The starting design is a nanobody (VHH) that rests its CDR3 loop and part of CDR1 against helices and adjoining loops of its target, the protein translation factor SUI1 homolog from flowering plants (Mesangiospermae). Every structure and outcome here is computed, and none is measured in an experiment.

Target sequence: MSDLDIQIPTAFDPFSEANAGDSGAAAGSKDYVHVRIQQRNGRKSLTTVQGLKKEFSYNKILKDLKKEFCCNGTVVQDPELGQVIQLQGDQRKNVSNFLVQAGIVKKEHIKIHGF

Starting nanobody: QVQLVESGGGLVQAGGSLRLSCAASERISSYSYMGWFRQAPGKEREFVAAISWSDGSTDYADSVKGRFTISRDNNKNTISLQMNSLKPEDTAVYYCAARNPYGKKGMRYYADHWGQGTQVTVSS

Co-folded model of the target and the binder:
């Protein structure tokens, strides 16, 4: 877990890092939701949420996340990972708690990386 | 997964009343909606009514407004549907349903969890 954070690339495009840095977890864990921290050179960190089920509206989820955590965020479309939520700052604990309390993901099906 | 069990269905004459009940096997998230759909023979399943678990706000299909009332009991993990002034066209299998509010489709069109259904028959 901590070894993954050592490899966070500077000013990195989420598409390339998602494939390289977490391809093993993403490939083997389609039913898992992955919450990661991504450092960017000269920019604030990003929290990414990957693997939410397709029947959910990521925009509705994002709207409430931004409101609850008073942070910026966006949904990006990844060709392999599908929709990925990005939140400004280290929101890993906040978003994980939200997803569980909202019934979007069971606690045992969420993995938080970088702790 | 939550399991939903309906009860209270049966045969009733037109103009009569029935009260349906639905119990959930697990505590319902405060973000959830619960409600009722129905399916008559040879027709698609249609929305009847929904209630928000958090604040009790309700929504009804136009065909049942003023006749049906949905209610909740958070302590017992149940919802009820009071059906008054029943008509033969209300004859259907009635399904209890539950939905997370973050789904792509609204409660009128989709639910995540379904009961097995209870038959309501309204005779002339």
């Amino acid at each position: 877990m901590s070894d993954l954070d050592i490899q966070i690339p500077t000013a990195f495009d989420p598409f390339s890092e998602a494939n390289a840095g977490d391809s093993g977890a993403a490939a083997g864990s389609k039913d898992y939701v992955h919450v990661r921290i991504q450092q960017r050179n000269g920019r604030k960190s990003l929290t990414t949420v990957q693997g939410l089920k397709k029947e959910f509206s990521y925009n509705k989820i994002l709207k409430d996340l931004k409101k609850e955590f008073c942070c910026n965020g966006t949904v990006v479309q990844d060709p392999e990972l599908g929709q990925v939520i990005q939140l400004q700052g280290d929101q890993r604990k906040n978003v994980s708690n939200f997803l569980v309390q909202a019934g979007i993901v069971k606690k045992e099906h969420i993995k938080i990386h970088g702790f | 997964q939550v399991q939903l069990v309906e009860s209270g269905g049966g045969l009733v004459q037109a103009g009569g009343s029935l009260r349906l009940s639905c119990a959930a096997s697990e505590r319902i998230s405060s973000y959830s909606y619960m409600g009722w759909f129905r399916q008559a023979p040879g027709k698609e399943r249609e929305f009847v009514a929904a209630i928000s678990w958090s604040d009790g706000s309700t929504d009804y299909a136009d065909s049942v407004k003023g006749r049906f009332t949905i209610s909740r009991d958070n302590n017992k993990n149940t919802i009820s549907l009071q059906m008054n002034s029943l008509k033969p066209e209300d004859t259907a299998v009635y399904y209890c349903a539950a939905r997370n509010p973050y789904g792509k489709k609204g409660m009128r069109y989709y639910a995540d969890h379904w009961g097995q259904g209870t038959q309501v028959t309204v005779s002339s």

Residues are numbered sequentially along each chain, not by an antibody scheme. Binder Tyr102 lies against target Lys60, Ile61, Asp64, Phe98, Ala102 and Ile104, and hydrogen bonds to Asp64 and, backbone to backbone, to Ser57. Binder Lys104 runs along the target loop from Lys54 to Ser57, while binder Ser29, Tyr31 and Asn100 meet the target stretch from Gln101 to Gly103. Like charges sit close together where binder Arg99 approaches target Lys60 and binder Asp112 approaches target Glu55.

Each variant is built from and compared with the reference, meaning the best design so far, initially the starting one.

What does Y102N/G103E/K104R/D112T do?

Result: The variant ranks worse and is dropped. It cannot be placed reliably on the target, so its contacts are unknown. Asparagine is probably too small and polar to cover the largely hydrophobic patch under binder Tyr102, but any of these mutations could contribute.

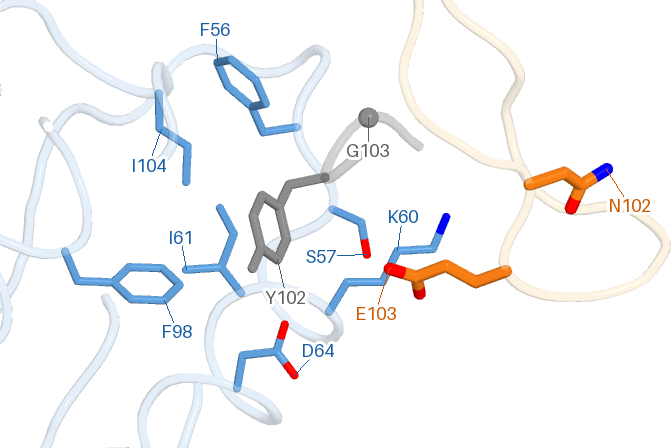
Y102N and G103E overlaid on the reference pose near target Lys60, Asp64 and Phe98, with old side chains gray, new ones orange and target residues blue. Only one of the repeated predictions is pictured each time, with dashes for its possible hydrogen bonds; only those that persist from model to model count as bonds in the text.

How does S54G/R99G/G103Y/K104E fare?

Result: The calculation disfavors it, and no dependable pose emerges. R99G removes a positive charge near target Lys60, but K104E puts a negative one where the lysine lay against target Glu55. Repulsion there is a possible cause, though the mutations are not separated.

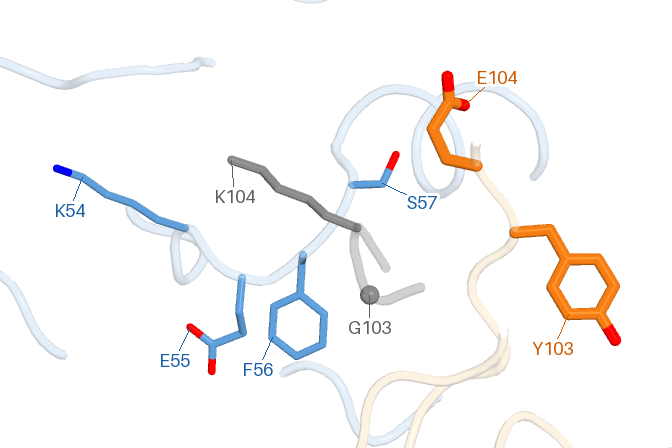
K104E and G103Y overlaid on the reference pose, with target Lys54, Glu55, Phe56 and Ser57.

What follows from P101W/Y102H?

Result: Predicted affinity falls, and the binder's placement becomes uncertain. A proline that only grazed target Lys60 becomes a bulky tryptophan, and the tyrosine beside it becomes a smaller, more polar histidine. Either could unsettle the fit of CDR3.

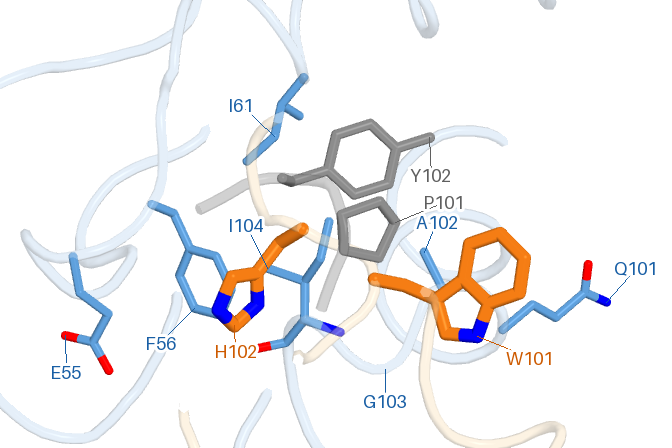
Y102H and P101W overlaid on the reference pose, near target Phe56, Ile61, Ala102 and Ile104.

How does S29N/G106P compare?

Result: This pair ranks better and becomes the reference. The pose shifts, binder position 29 loses its hydrogen bond to the backbone of target Gln101, and the backbone of binder Pro101 gains one to target Lys60. Neither new residue holds a steady contact. Proline may stiffen CDR3 in a useful shape, but the contacts alone do not explain the gain.

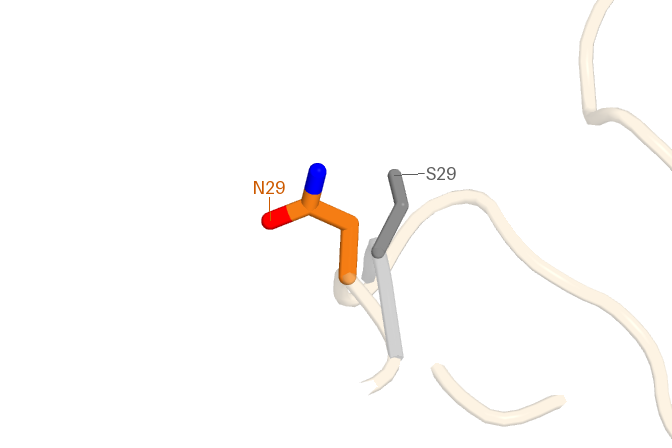
S29N with the old binder overlaid on the new pose and no target residue near enough to draw.

What does S32M do?

Result: The ranking is about the same, so the reference stays. Neither serine nor methionine engages the target steadily from this CDR1 position, which may be why the extra bulk matters little.

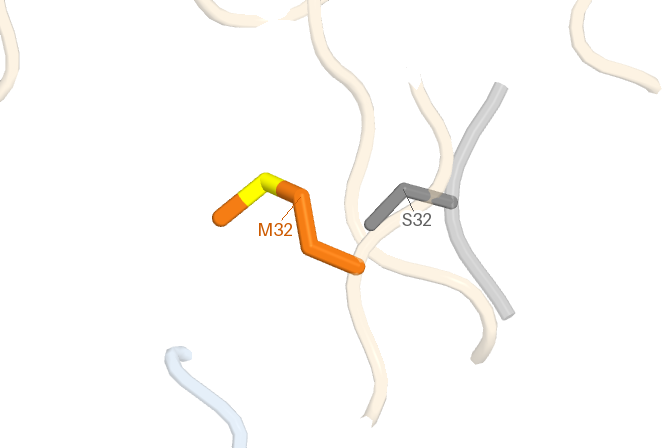
S32M, with no target residue within drawing range.

What happens with G103T?

Result: Predicted binding is essentially unchanged, and the mutation is not kept. Like the glycine it replaces, threonine only brushes target Glu55 and Phe56. Binder Asn100 loses its packing against Phe56 at no evident cost.

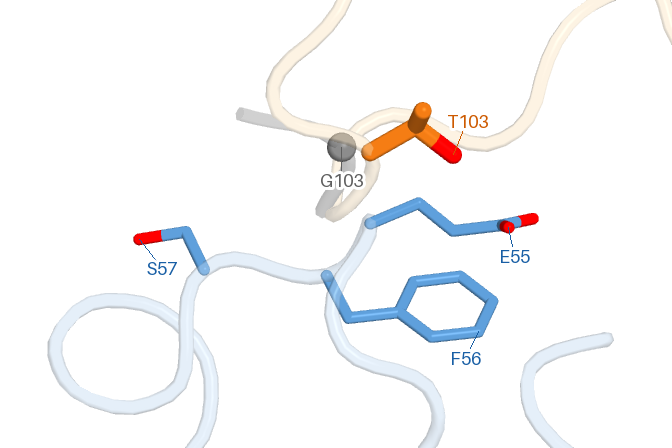
G103T beside target Glu55, Phe56 and Ser57.

How does N100D/P101T/Y102W/Y110L fare?

Result: It ranks far worse, with no trustworthy pose. In the reference, binder Asn100 hydrogen bonds to the backbone of target Ala102 and Gly103, binder Pro101 bonds to target Lys60, and binder Tyr102 lies against the helices. Changing all these neighbors may spoil their joint fit. Tryptophan could be too large, although its effect is not isolated.

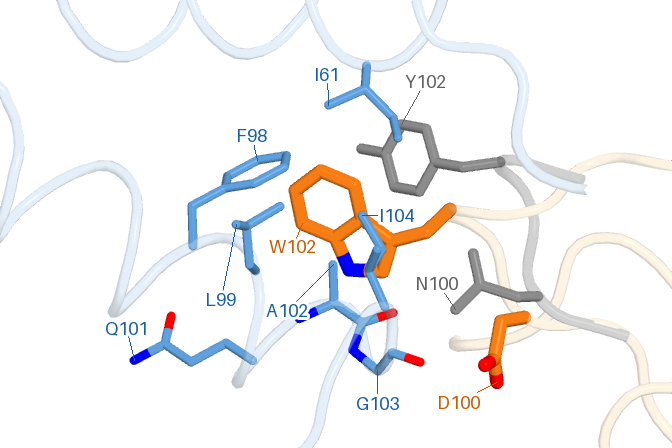
Y102W and N100D overlaid on the reference pose, near target Ile61, Phe98, Ala102 and Gly103.

What is the effect of P101R?

Result: The mutation is predicted to improve binding and is carried forward. Proline offered a backbone hydrogen bond to target Lys60, whereas the long, positive arginine forms a salt bridge with target Asp64, the likely source of the gain. As the pose shifts, binder Tyr31 settles against target Gln101 and Ala102, and binder Asn100 loses its bond to target Gly103.

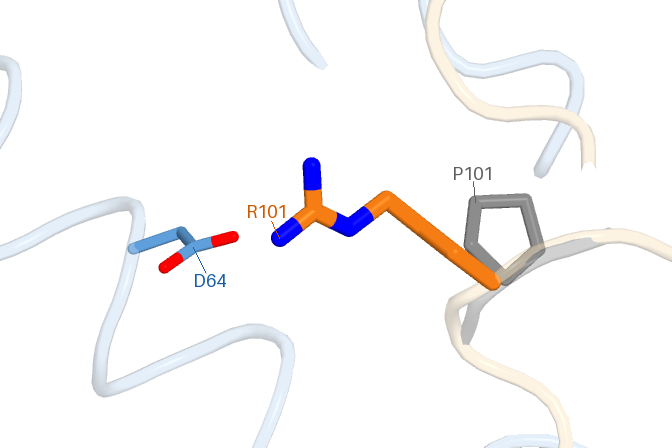
P101R with target Asp64.

What does G103Y do?

Result: The variant ranks level with the reference and is not kept. The new ring lies against target Glu55 and Phe56, and binder Tyr102 also reaches Phe56, but the glycine's backbone hydrogen bond to target Lys60 disappears. These changes may cancel.

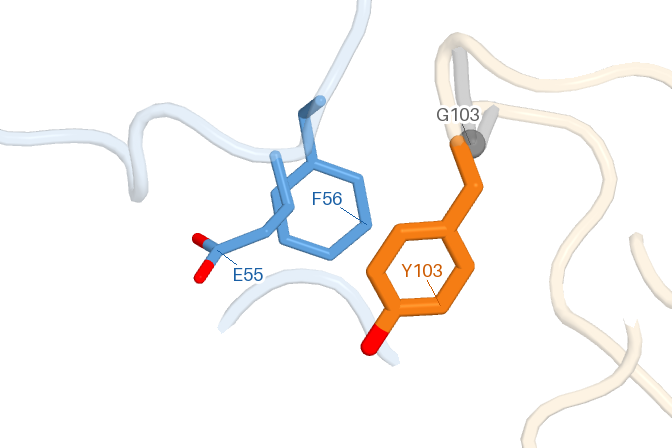
G103Y with target Glu55 and Phe56.

How does G103Y/K104E compare?

Result: The pair is disfavored by the calculation. Binder Lys104 hydrogen bonded to the backbone of target Lys54 and Glu55 and lay along Glu55, Phe56 and Ser57, whereas glutamate holds only Ser57. The pose moves, and binder Tyr31 leaves target Gln101 and Ala102. Since G103Y alone is neutral, K104E is the likely cause, plausibly through repulsion from target Glu55.

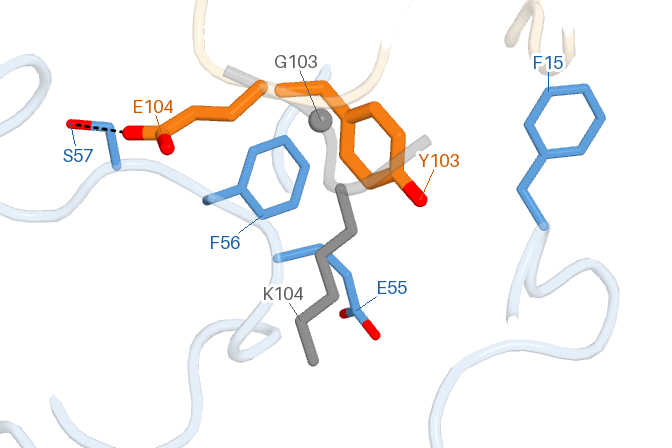
K104E and G103Y near target Glu55, Phe56 and Ser57, with the old binder overlaid on the new pose.

What follows from S30R/S32M/S54G/G103Y?

Result: Predicted affinity rises, and all four mutations enter the reference. In a shifted pose, binder Arg30 forms a salt bridge with target Glu68 where serine had no lasting contact, and binder Tyr31 hydrogen bonds to the same glutamate. Binder Tyr103 covers target Glu55 and Phe56 while keeping the backbone bond to Lys60, though binder Asn100 comes away from Phe56. Binder Met32 and Gly54 (in CDR2) make no steady contact. The new charge pair is an attractive explanation, but no variant tests S30R alone.

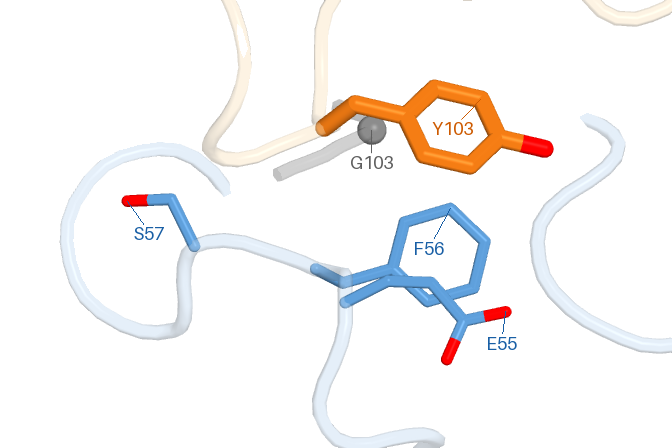
G103Y near target Glu55, Phe56 and Ser57, with the old binder overlaid on the new pose.

What happens with R101Y/K105R?

Result: These mutations are predicted to impair binding and are dropped. Tyrosine leans on target Lys60 and bonds to it through the backbone, but cannot replace arginine's salt bridge with target Asp64. The pose shifts, and binder Arg30 and Tyr31 lose their bonds to target Glu68. Binder position 105 has no steady contact either way, so the lost charge pairing seems the likelier cause.

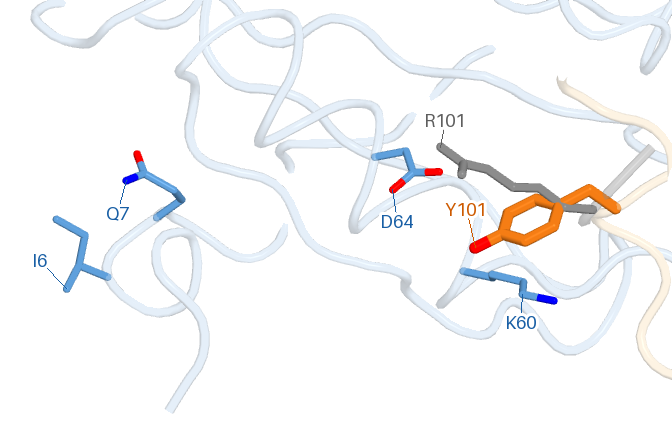
R101Y near target Lys60 and Asp64.

How does Y31H/K104L fare?

Result: Predicted affinity holds about steady, and the reference stands. Despite a shift in pose, histidine keeps the packing against target Phe98, Gln101 and Ala102, though not the hydrogen bond to Glu68. Leucine loses the bond to target Lys54 but keeps the backbone bond to Glu55 and the packing from Glu55 to Ser57. This suggests that binder position 104 can do without a positive charge.

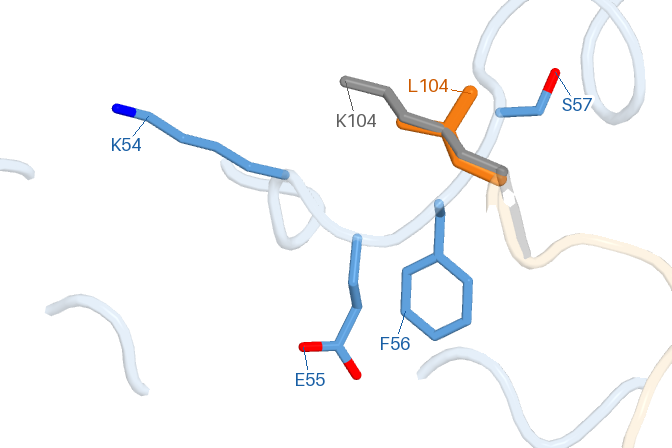
K104L with target Lys54, Glu55, Phe56 and Ser57.

What is the effect of R101G/P106G/Y109E/A111G?

Result: This variant ranks worse and is set aside. Glycine at binder position 101 gives up the salt bridge with target Asp64, and in the altered pose binder Tyr31 loses its bond to target Glu68. Binder Asn100 and Tyr102 gain packing against target Phe56, evidently without making up the difference. The other mutated positions have no steady contacts, though added glycines may loosen CDR3.

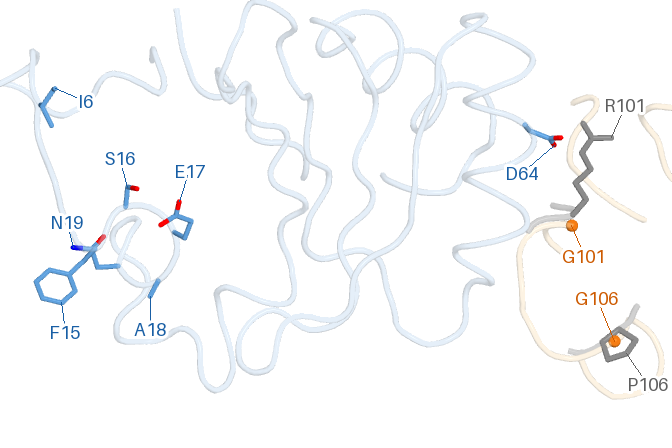
R101G and P106G, with target residues including Phe15, Glu17 and Asp64.

What does Y31V/N100F/Y102R/P106V do?

Result: The calculation strongly disfavors it and yields no reliable pose. The mutations remove the binder's Tyr31 and Tyr102 rings from around target Phe98 and Ala102, and replace binder Asn100, which bonded to the backbone of target Gly103. A charged arginine probably suits that hydrophobic surface poorly, but the blame cannot be divided.

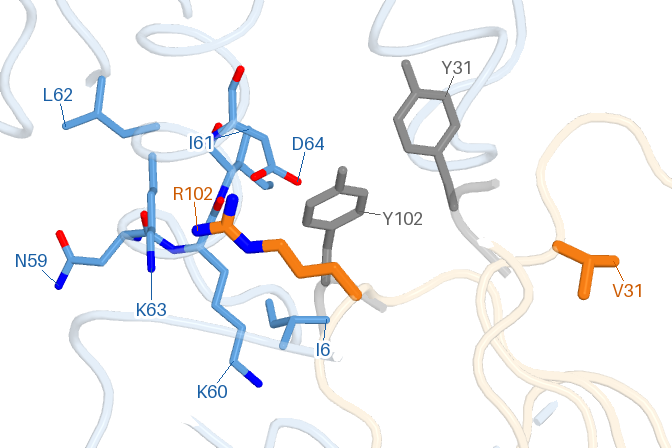
Y102R and Y31V overlaid on the reference pose, near target Lys60, Ile61 and Asp64.

How does M34L/R101P/K104E/Y109E compare?

Result: Predicted affinity falls sharply. Proline trades the salt bridge with target Asp64 for a backbone bond to Lys60. Binder Glu104 keeps the backbone bond to target Glu55 but loses the bond to Lys54 and the packing against Glu55 and Phe56. The pose shifts, binder Tyr31 releases target Glu68, and binder positions 34 and 109 remain without steady contacts. The losses at 101 and 104 plausibly add up.

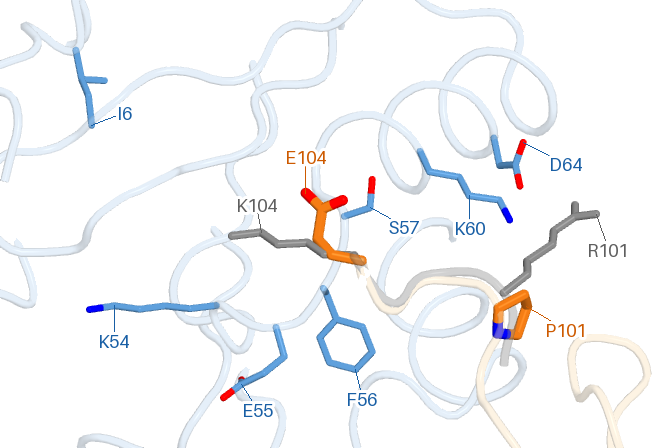
K104E and R101P near target Lys54, Glu55, Phe56, Lys60 and Asp64.

What happens with D55S?

Result: The ranking hardly moves, and the mutation is not adopted. The pose shifts, but neither aspartate nor serine at this CDR2 position holds a lasting contact, so its charge seems unimportant.

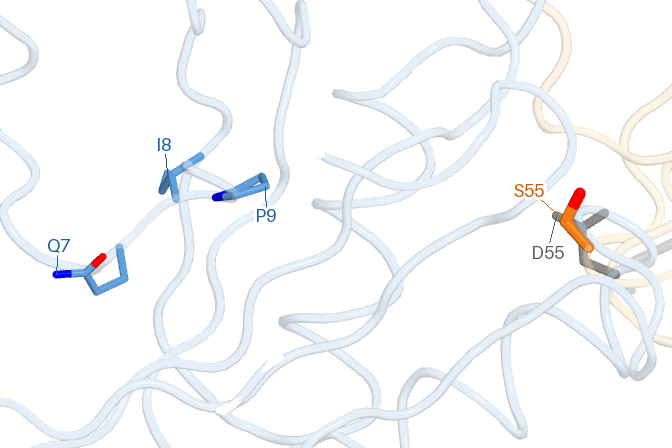
D55S with target Gln7, Ile8 and Pro9.

The best design overall carries S29N/S30R/S32M/S54G/P101R/G103Y/G106P. It ranks far better than the start, and its interface is predicted with moderate confidence.

Final nanobody: QVQLVESGGGLVQAGGSLRLSCAASERINRYMYMGWFRQAPGKEREFVAAISWGDGSTDYADSVKGRFTISRDNNKNTISLQMNSLKPEDTAVYYCAARNRYYKKPMRYYADHWGQGTQVTVSS

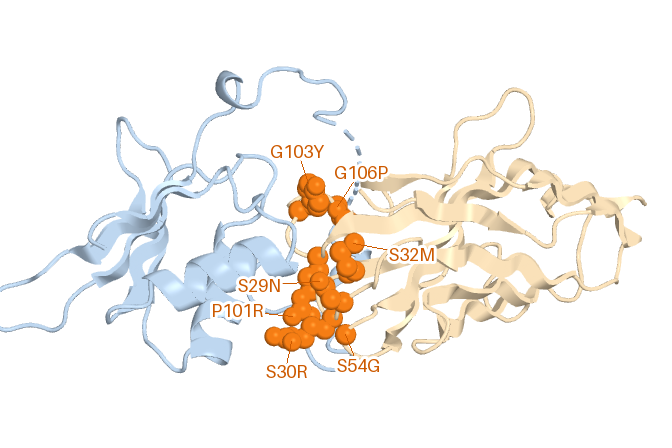
The final complex, with the target pale blue, the binder pale orange and side chains that differ from the start as orange spheres.

The predictions favor a binder built around Tyr102, whose ring covers the patch formed by target Ile61, Phe98, Ala102 and Ile104 and which hydrogen bonds to Asp64. Every variant replacing it loses a reliable pose, although each carries other mutations too. Around it, they favor positive side chains facing the acidic residues of the target helix: arginine at binder position 101 for Asp64 and, less certainly, at 30 for Glu68. A ring at binder position 31 suits the surface near target Phe98, and binder Asn100 supplies a hydrogen bond to the target backbone. Along the target loop from Glu55 to Ser57, binder position 103 tolerates glycine, threonine or tyrosine, while 104 appears to need a side chain that packs well, such as lysine or leucine. The predictions argue against glutamate at 104, against giving up Arg101, and against replacing Tyr102.